# Mutating a nanobody against an HPt domain-containing protein

The target is an HPt domain-containing protein from Gammaproteobacteria.

Target sequence: MRTFDLTAALGDRANQPEISRLLVAQLMTSNNEDTRKLRRAQEREQTQELNELAHRLAGMASLIHAHAVERACHQLEIACGESSVRKLADAVDDLVTALGELQCELHDWMTMTAPQGTAKS

Starting nanobody, numbered sequentially rather than by an antibody scheme: QVQLVESGGGLVQPGGSLRLSCVASGFTLRRYNINWFRQAPGKEREFVAGVTPFGLLTYYADSVKGRFTVSRDDAKNTVYLQMNSLKPEDTGVYYCKRGKTRDGPSLWGQGTQVTVSS

Predicted complex (target, then binder):
Amino acid sequence: MRTFDLTAALGDRANQPEISRLLVAQLMTSNNEDTRKLRRAQEREQTQELNELAHRLAGMASLIHAHAVERACHQLEIACGESSVRKLADAVDDLVTALGELQCELHDWMTMTAPQGTAKS
Amino acid sequence: QVQLVESGGGLVQPGGSLRLSCVASGFTLRRYNINWFRQAPGKEREFVAGVTPFGLLTYYADSVKGRFTVSRDDAKNTVYLQMNSLKPEDTGVYYCKRGKTRDGPSLWGQGTQVTVSS
Repeated sequence: MRTFDLTAALGDRANQPEISRLLVAQLMTSNNEDTRKLRRAQEREQTQELNELAHRLAGMASLIHAHAVERACHQLEIACGESSVRKLADAVDDLVTALGELQCELHDWMTMTAPQGTAKS
Repeated sequence: QVQLVESGGGLVQPGGSLRLSCVASGFTLRRYNINWFRQAPGKEREFVAGVTPFGLLTYYADSVKGRFTVSRDDAKNTVYLQMNSLKPEDTGVYYCKRGKTRDGPSLWGQGTQVTVSS
């Protein structure tokens, strides 16, 4: 089941497969980089950077209706405002996991929408 | 039944090397963020290294960067942690982890002991 929607980000251009595939490829690249940044910021105890990452990721998630990522970002923002090391760690782990699930859905979408050669076999 | 199984730990002298394996059963490992964590006696579990889904990006804790490398063998459904230039501070139990999914809790392996001692 797909849990993202490109219509809000692309409008009418969401019906153009080339444009949609470029956006999805860019999202997959940036989400992987953000996973790395989240783990690095957590290790370095950079709470302000974690909050900034969560805010930017929430914006992206809102645009494509990736609700699980958006919720995890919100929870991380809340955790950044509290003095609980455990809540912060749990929120980062949940966001990394939600990003991973989104990556699988984006990957599956790219596979399903690829210019097809599979009918030849 | 889903599981992760670590192996490859042991006793090694400072400056030595070890290669850890994390083998997944019951799911396709490459579709998940896979992270290595370690826990020294009396300390909290800490992040060591990880790989994003489909192996596009590996990432490392500052304390191991340049010394440890994550790699994958998708045909064997396995993630490796190559550990070089080992230090006594690297001693601990090493775990691989798949984070919790929308339908279930986090999946941890049982761990493999790494001891770096003269």

All structures and binding effects described here are computed predictions, not experimental measurements.

## N35W+K100Y

For the N35W+K100Y variant, the predicted verdict is strongly detrimental relative to the parent sequence, meaning the best design so far. In the parent, binder Asn35 hydrogen-bonds to target Arg39, and binder Lys100 in CDR3 forms a salt bridge with target Asp94. With two bulky aromatics in their place, no reliable complex emerges, and this pair alone cannot show which mutation is responsible.

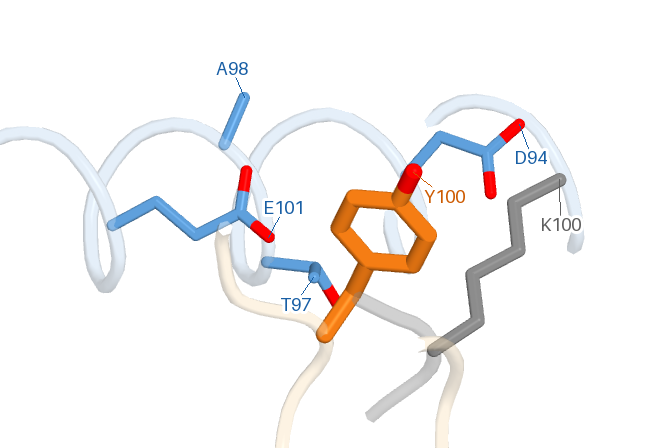
K100Y laid onto the parent's pose, with the old side chain gray, the new one orange, and target Asp94, Thr97, Ala98 and Glu101 blue. Throughout, dashed lines are the polar contacts of just the one model drawn; a bond that most other predictions lack is treated as absent in the text.

## T101S

Judged against the parent sequence, T101S confers essentially no change in predicted binding. Binder Thr101 in CDR3 only grazes target Thr97 and Glu101, and serine still brushes the latter. The lost methyl group seems to contribute little, and the parent keeps threonine.

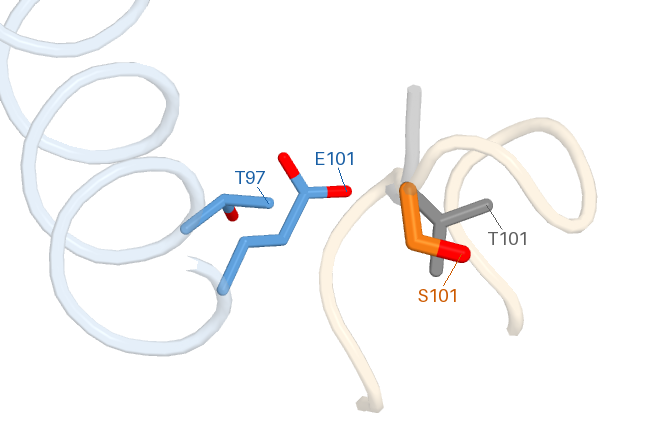
T101S beside target Thr97 and Glu101.

## N33Y+P53H

With N33Y+P53H, binding is expected to fall far below that of the parent sequence. Binder Asn33 in CDR1 rests on target Val96 and hydrogen-bonds to its backbone; tyrosine loses that bond and spreads over target Val96, Thr97 and Gly100. Binder Pro53 in CDR2 sits against target Gly100 and Gln103, whereas histidine meets target Cys104 and hydrogen-bonds to Glu101. Binder Arg31 also loses its packing against target Cys104.

Glycine leaves a flat patch on the target helix, so larger side chains may prevent a close approach even while making new contacts.

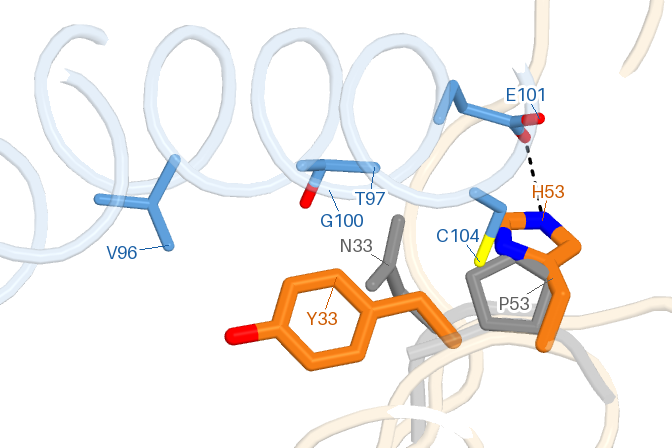
N33Y+P53H near target Val96, Thr97, Gly100, Glu101 and Cys104, with the old binder laid onto the new pose.

## S106P

If the binder undergoes S106P, its complex is predicted to form about as readily as before. Neither serine nor proline at this CDR3 position keeps a lasting contact with the target. A salt bridge appears between binder Glu44 and target Arg86 without evident benefit, and the parent sequence stands.

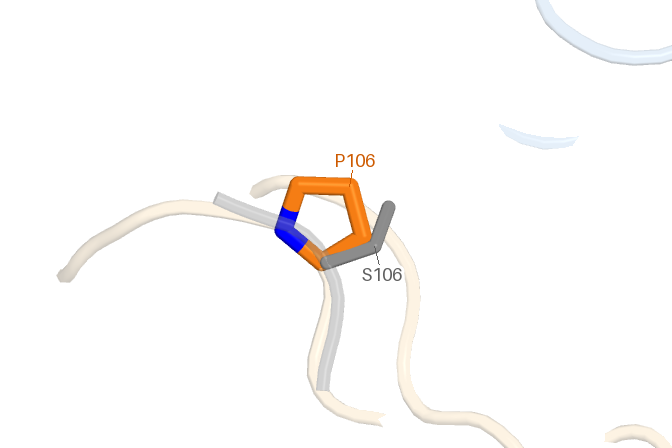
S106P with the old binder laid onto the new pose and no target residue near enough to draw.

## R31L+L57G

The computed verdict on R31L+L57G is strongly unfavorable. Leucine at binder position 31, in CDR1, preserves packing against target Cys104 but cannot replace arginine's salt bridge to Asp108. In CDR2, binder Leu57 lies against target Asn32 and Arg36, which glycine hardly reaches. Binder Thr58 gains a backbone hydrogen bond to target Arg36, apparently too little compensation. Lost charge, lost packing or both could explain the decline.

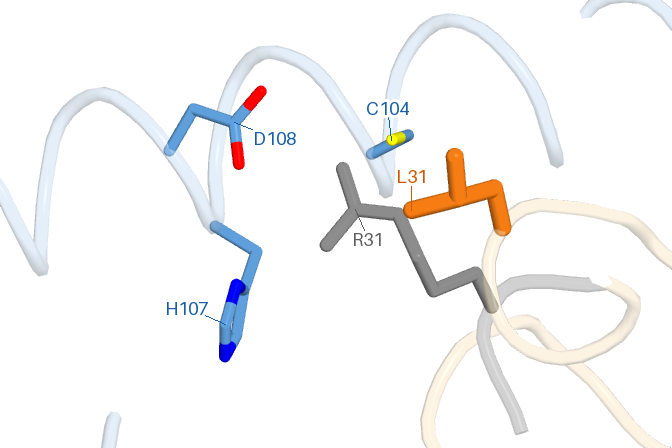
R31L beside target Cys104, His107 and Asp108.

## G99P

Compared with the parent sequence, G99P greatly diminishes predicted binding. Binder Gly99 in CDR3 only skims target Thr97, and the variant cannot be placed on the target with confidence. So light a contact does not explain the loss. The loop may need glycine's small size or its access to backbone angles that proline forbids.

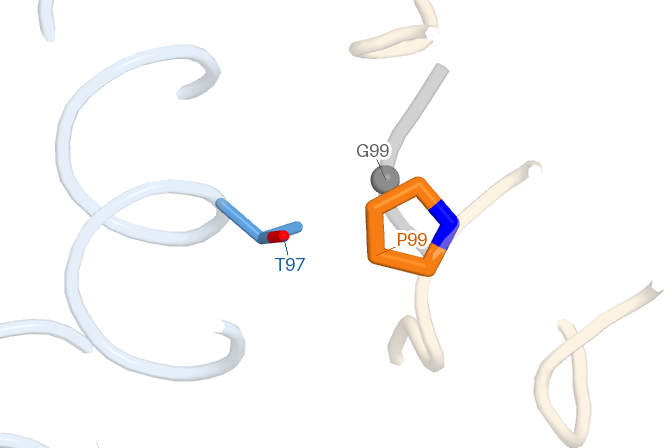
G99P beside target Thr97.

## N35W

With N35W alone, binding is expected to decrease sharply. Binder Asn35, the CDR1 partner of target Arg39, becomes a large ring system, and again no dependable binding geometry results. Crowding is a plausible cause. This mutation suffices for a loss like that of N35W+K100Y, leaving the effect of K100Y unknown.

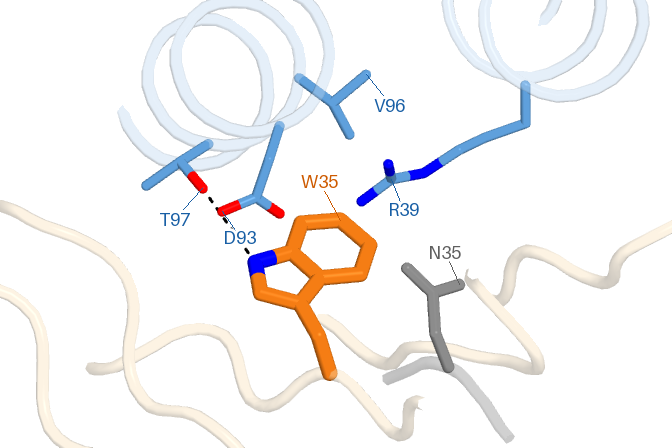
N35W among target Arg39, Asp93, Val96 and Thr97.

## T52N+L57Q

If the binder undergoes T52N+L57Q, its complex is predicted to form more readily. In CDR2, binder Thr52 packs against target Asn32 and Thr35, while its replacement hydrogen-bonds to Asn32. Binder Gln57 retains leucine's contact with target Asn32 but not with Arg36.

Nearby, binder Tyr59 gains a hydrogen bond to target Asn32, binder Pro53 reaches target Cys104, and binder Glu44 pairs with target Arg86. Target Arg39 loses its contacts with binder Asn35 and Tyr59. Better polar pairing around target Asn32 may outweigh those losses, but neither mutation can take sole credit. Both enter the parent sequence.

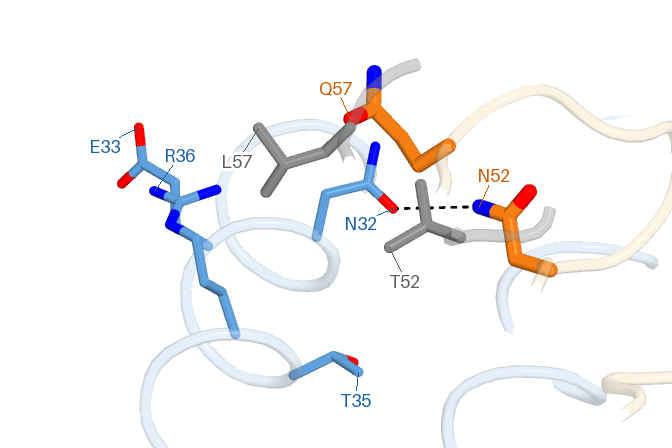
T52N+L57Q beside target Asn32, Glu33, Thr35 and Arg36.

## N33G+F54L

The modelled verdict on N33G+F54L is beneficial. In the current parent, binder Asn33 only brushes target Val96 and Gly100, so glycine gives up little by making no stable contact. Leucine at CDR2 position 54 covers target Cys104 and His107, as phenylalanine does.

Binder Ser63 gains a backbone hydrogen bond to target Glu43, while the bonds from binder Asn52 to target Asn32 and from binder Arg102 to target Glu101 disappear. Smaller side chains may let the surfaces settle together, although the contacts give no clear explanation. This variant becomes the parent sequence.

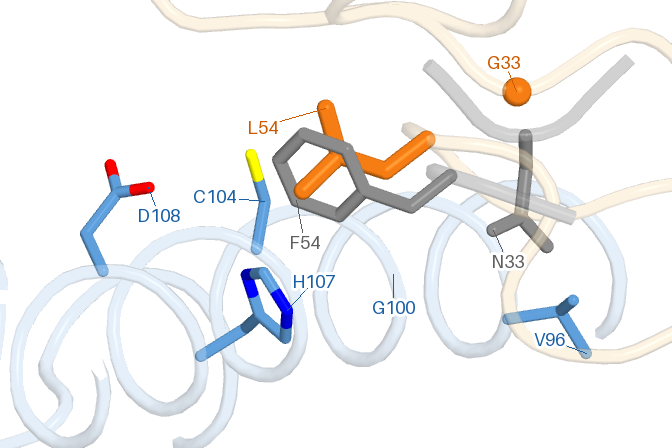
N33G+F54L beside target Val96, Gly100, Cys104, His107 and Asp108.

## L56K

Against the new parent sequence, L56K confers much weaker predicted binding. Binder Leu56 in CDR2 leans on target His107, whereas lysine finds no steady partner. Binder Gln57 and Tyr59 lose interactions with target Asn32, and binder Lys100 loses its bridge to target Asp94, although binder Asn35 and Arg102 regain their hydrogen bonds. Replacing a nonpolar contact with a flexible, charged chain seems to unsettle the wider interface.

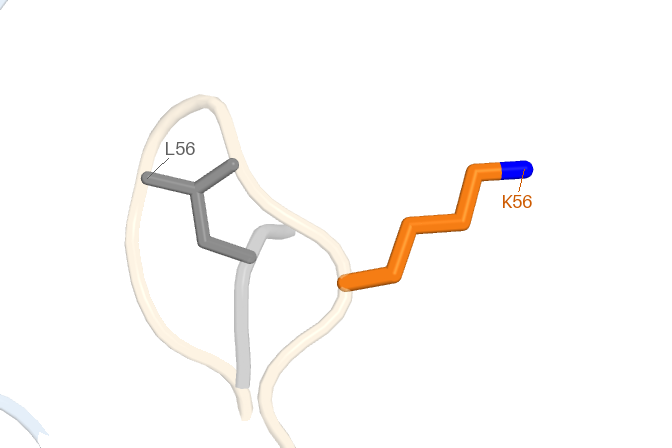
L56K with the old binder laid onto the new pose and no target residue within drawing range.

## R31H+L54H

Once R31H+L54H is introduced, binding is expected to decrease. Histidine is shorter than arginine and mostly uncharged at neutral pH, and binder His31 loses the salt bridge to target Asp108. Binder His54 merely grazes target Cys104, where leucine packs against both Cys104 and His107. Either loss could matter at this stretch of helix.

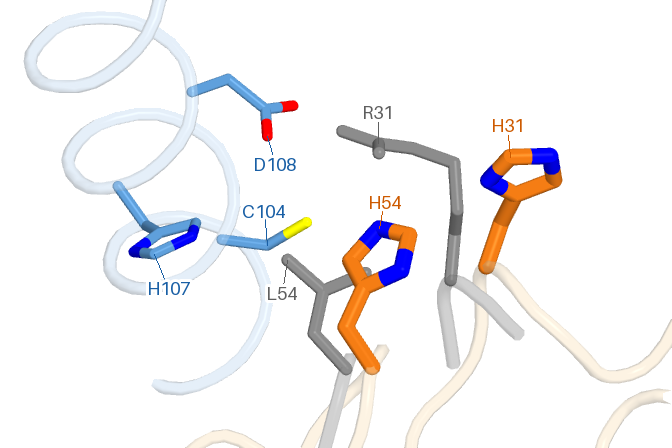
R31H+L54H beside target Cys104, His107 and Asp108.

## L56W

If the binder takes on L56W, its complex is predicted to form less readily. Tryptophan preserves leucine's contact with target His107. Binder Asn35 regains its bond to target Arg39 and binder Asp62 packs against target Glu43, while binder Thr101 loses its packing on target Glu101. These exchanges do not clearly explain the decline; leucine's size may simply fit better.

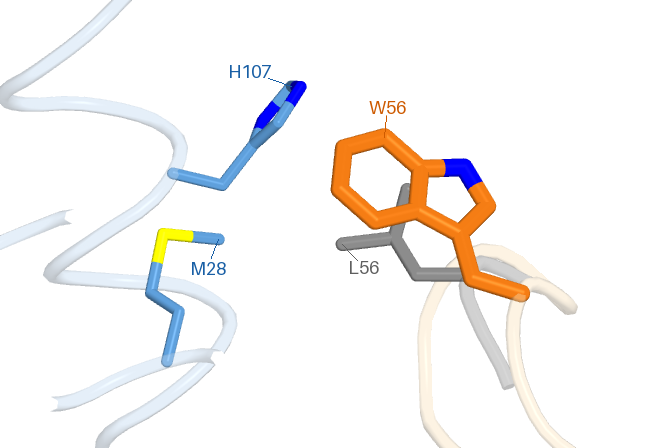
L56W beside target Met28 and His107.

## L54H+R102T

For L54H+R102T, the predicted verdict is severely detrimental. Binder His54 keeps contact with target Cys104 but not His107. In CDR3, threonine removes the salt bridge that binder Arg102 makes with target Glu105 in this parent. Hydrogen bonds from binder Tyr59 to target Asn32 and from binder Ser63 to target Glu43 also vanish. The charge pair may be valuable, but its contribution is not isolated.

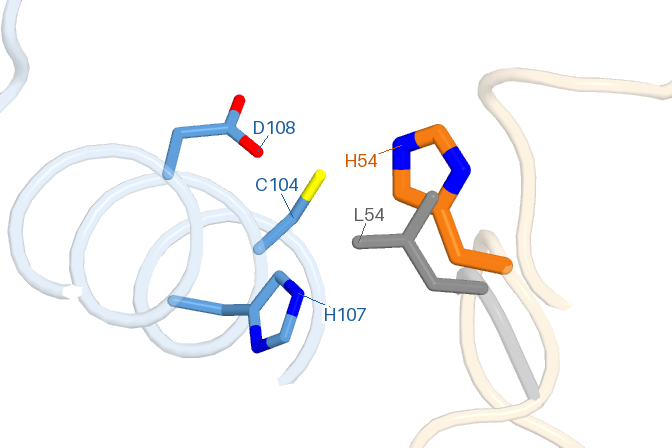
L54H beside target Cys104, His107 and Asp108.

## R31D

Judged against the parent sequence, R31D confers far poorer modelled binding. Binder Arg31 pairs with target Asp108, whereas aspartate only brushes target Met112. The binder shifts, losing the contact of its Leu54 with target His107 and the bridge from its Lys100 to target Asp94. Charge repulsion is a likely contributor. Every variant that replaces Arg31 loses its salt bridge and fares worse, suggesting that positive charge matters here.

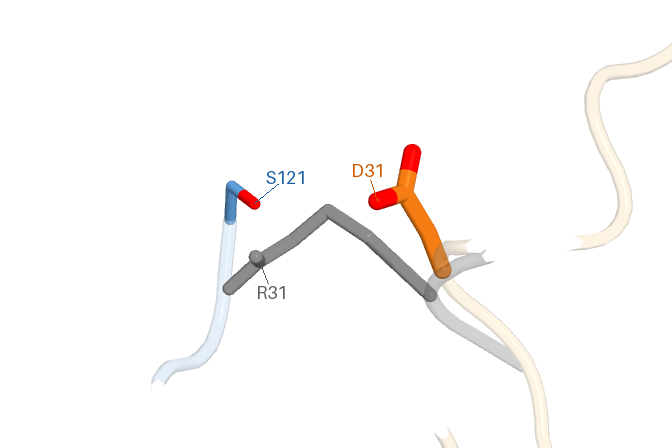
R31D with target Ser121, the old binder laid onto the new pose.

## P53G+G99I

With P53G+G99I, binding is expected to drop steeply. In the parent, binder Pro53 fits against target Gly100 and Cys104, and binder Gly99 lightly touches target Thr97. The variant yields no trustworthy arrangement to compare. Glycine may loosen CDR2, and isoleucine may crowd CDR3. The latter would agree with G99P, but the two effects cannot be separated.

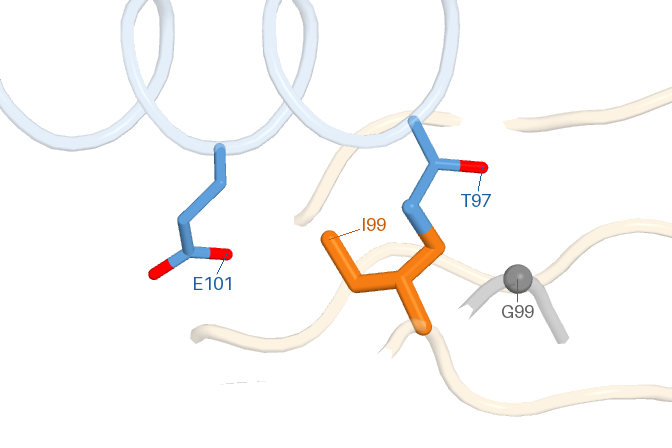
G99I beside target Thr97 and Glu101.

## L54F

If the binder undergoes L54F, its complex is predicted to form less readily. Restored phenylalanine contacts target Cys104 and His107 just as leucine does, and binder Arg102 even recovers its backbone hydrogen bond to target Glu101. The contacts therefore leave the result unexplained. The reversal does isolate a preference for leucine in this parent, perhaps because its branched shape fits better than a flat ring.

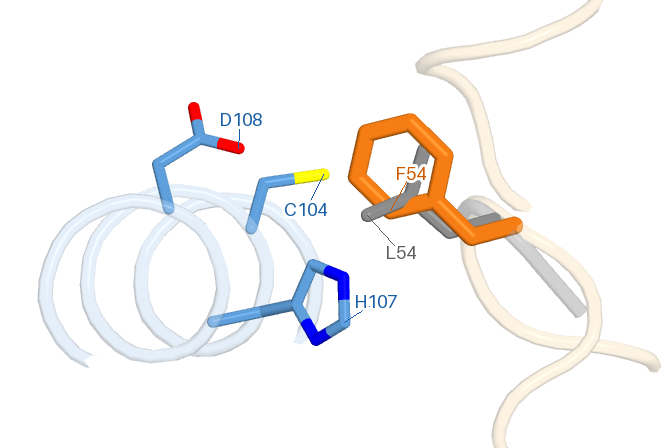
L54F beside target Cys104, His107 and Asp108.

## Q57L

The computed verdict on Q57L is beneficial. Binder Gln57 rests against target Asn32, and restored leucine reaches Thr35 as well. Binder Tyr59 trades its hydrogen bond to target Asn32 and its contact with Arg36 for packing against target Arg39 and Val96. Binder Asn35 again bonds to target Arg39.

Nonpolar bulk seems to suit position 57, and the mutation is kept. Glutamine arrived in a favorable pair, so a successful double mutation need not hold the best residue at each site.

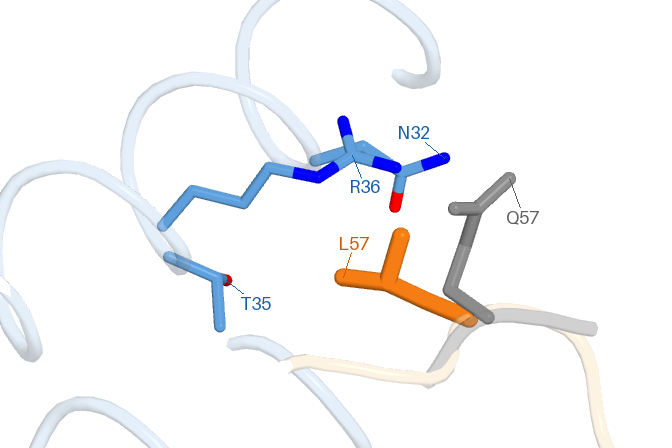
Q57L beside target Asn32, Thr35 and Arg36.

## The resulting design: N33G+T52N+F54L

The overall best design is the Q57L variant, which differs from the start by N33G+T52N+F54L. Its predicted binding is far better than the starting nanobody's, and its interface is modelled with confidence.

Final sequence: QVQLVESGGGLVQPGGSLRLSCVASGFTLRRYGINWFRQAPGKEREFVAGVNPLGLLTYYADSVKGRFTVSRDDAKNTVYLQMNSLKPEDTGVYYCKRGKTRDGPSLWGQGTQVTVSS

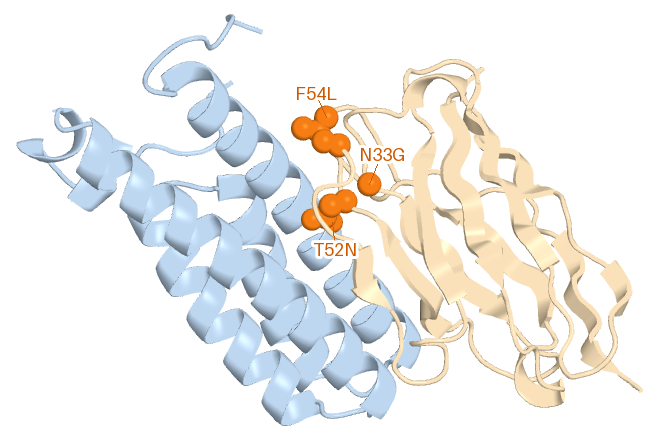
The whole final complex, with the target pale blue, the binder pale orange and the side chains that differ from the start as orange spheres.

## What this target wants from a binder

The predictions favor moderately sized nonpolar side chains in CDR2 against the target's helices. Binder Pro53 covers target Gly100 and Cys104, binder Leu54 and Leu56 share target His107, and binder Leu57 meets target Asn32 and Thr35. Aromatics lie elsewhere: binder Tyr59 and Phe47 against target Arg39, and binder Phe37 against target Asp93.

They also favor complementary charge, most clearly binder Arg31 opposite target Asp108. Binder Lys97, Lys100 and Asp62 pair with target Asp93, Asp94 and Arg44 respectively, although none is tested alone. Small polar side chains supply hydrogen bonds, from binder Asn35 to target Arg39 and from binder Ser63 to target Glu43. Binder Gly33 and Asn52 belong to the favored combination, but their individual value is unresolved.

On the binder, the predictions argue against negative charge at 31, tryptophan at 35, aromatic rings at 54, lysine or tryptophan at 56, and replacing Gly99 with a rigid or bulky residue.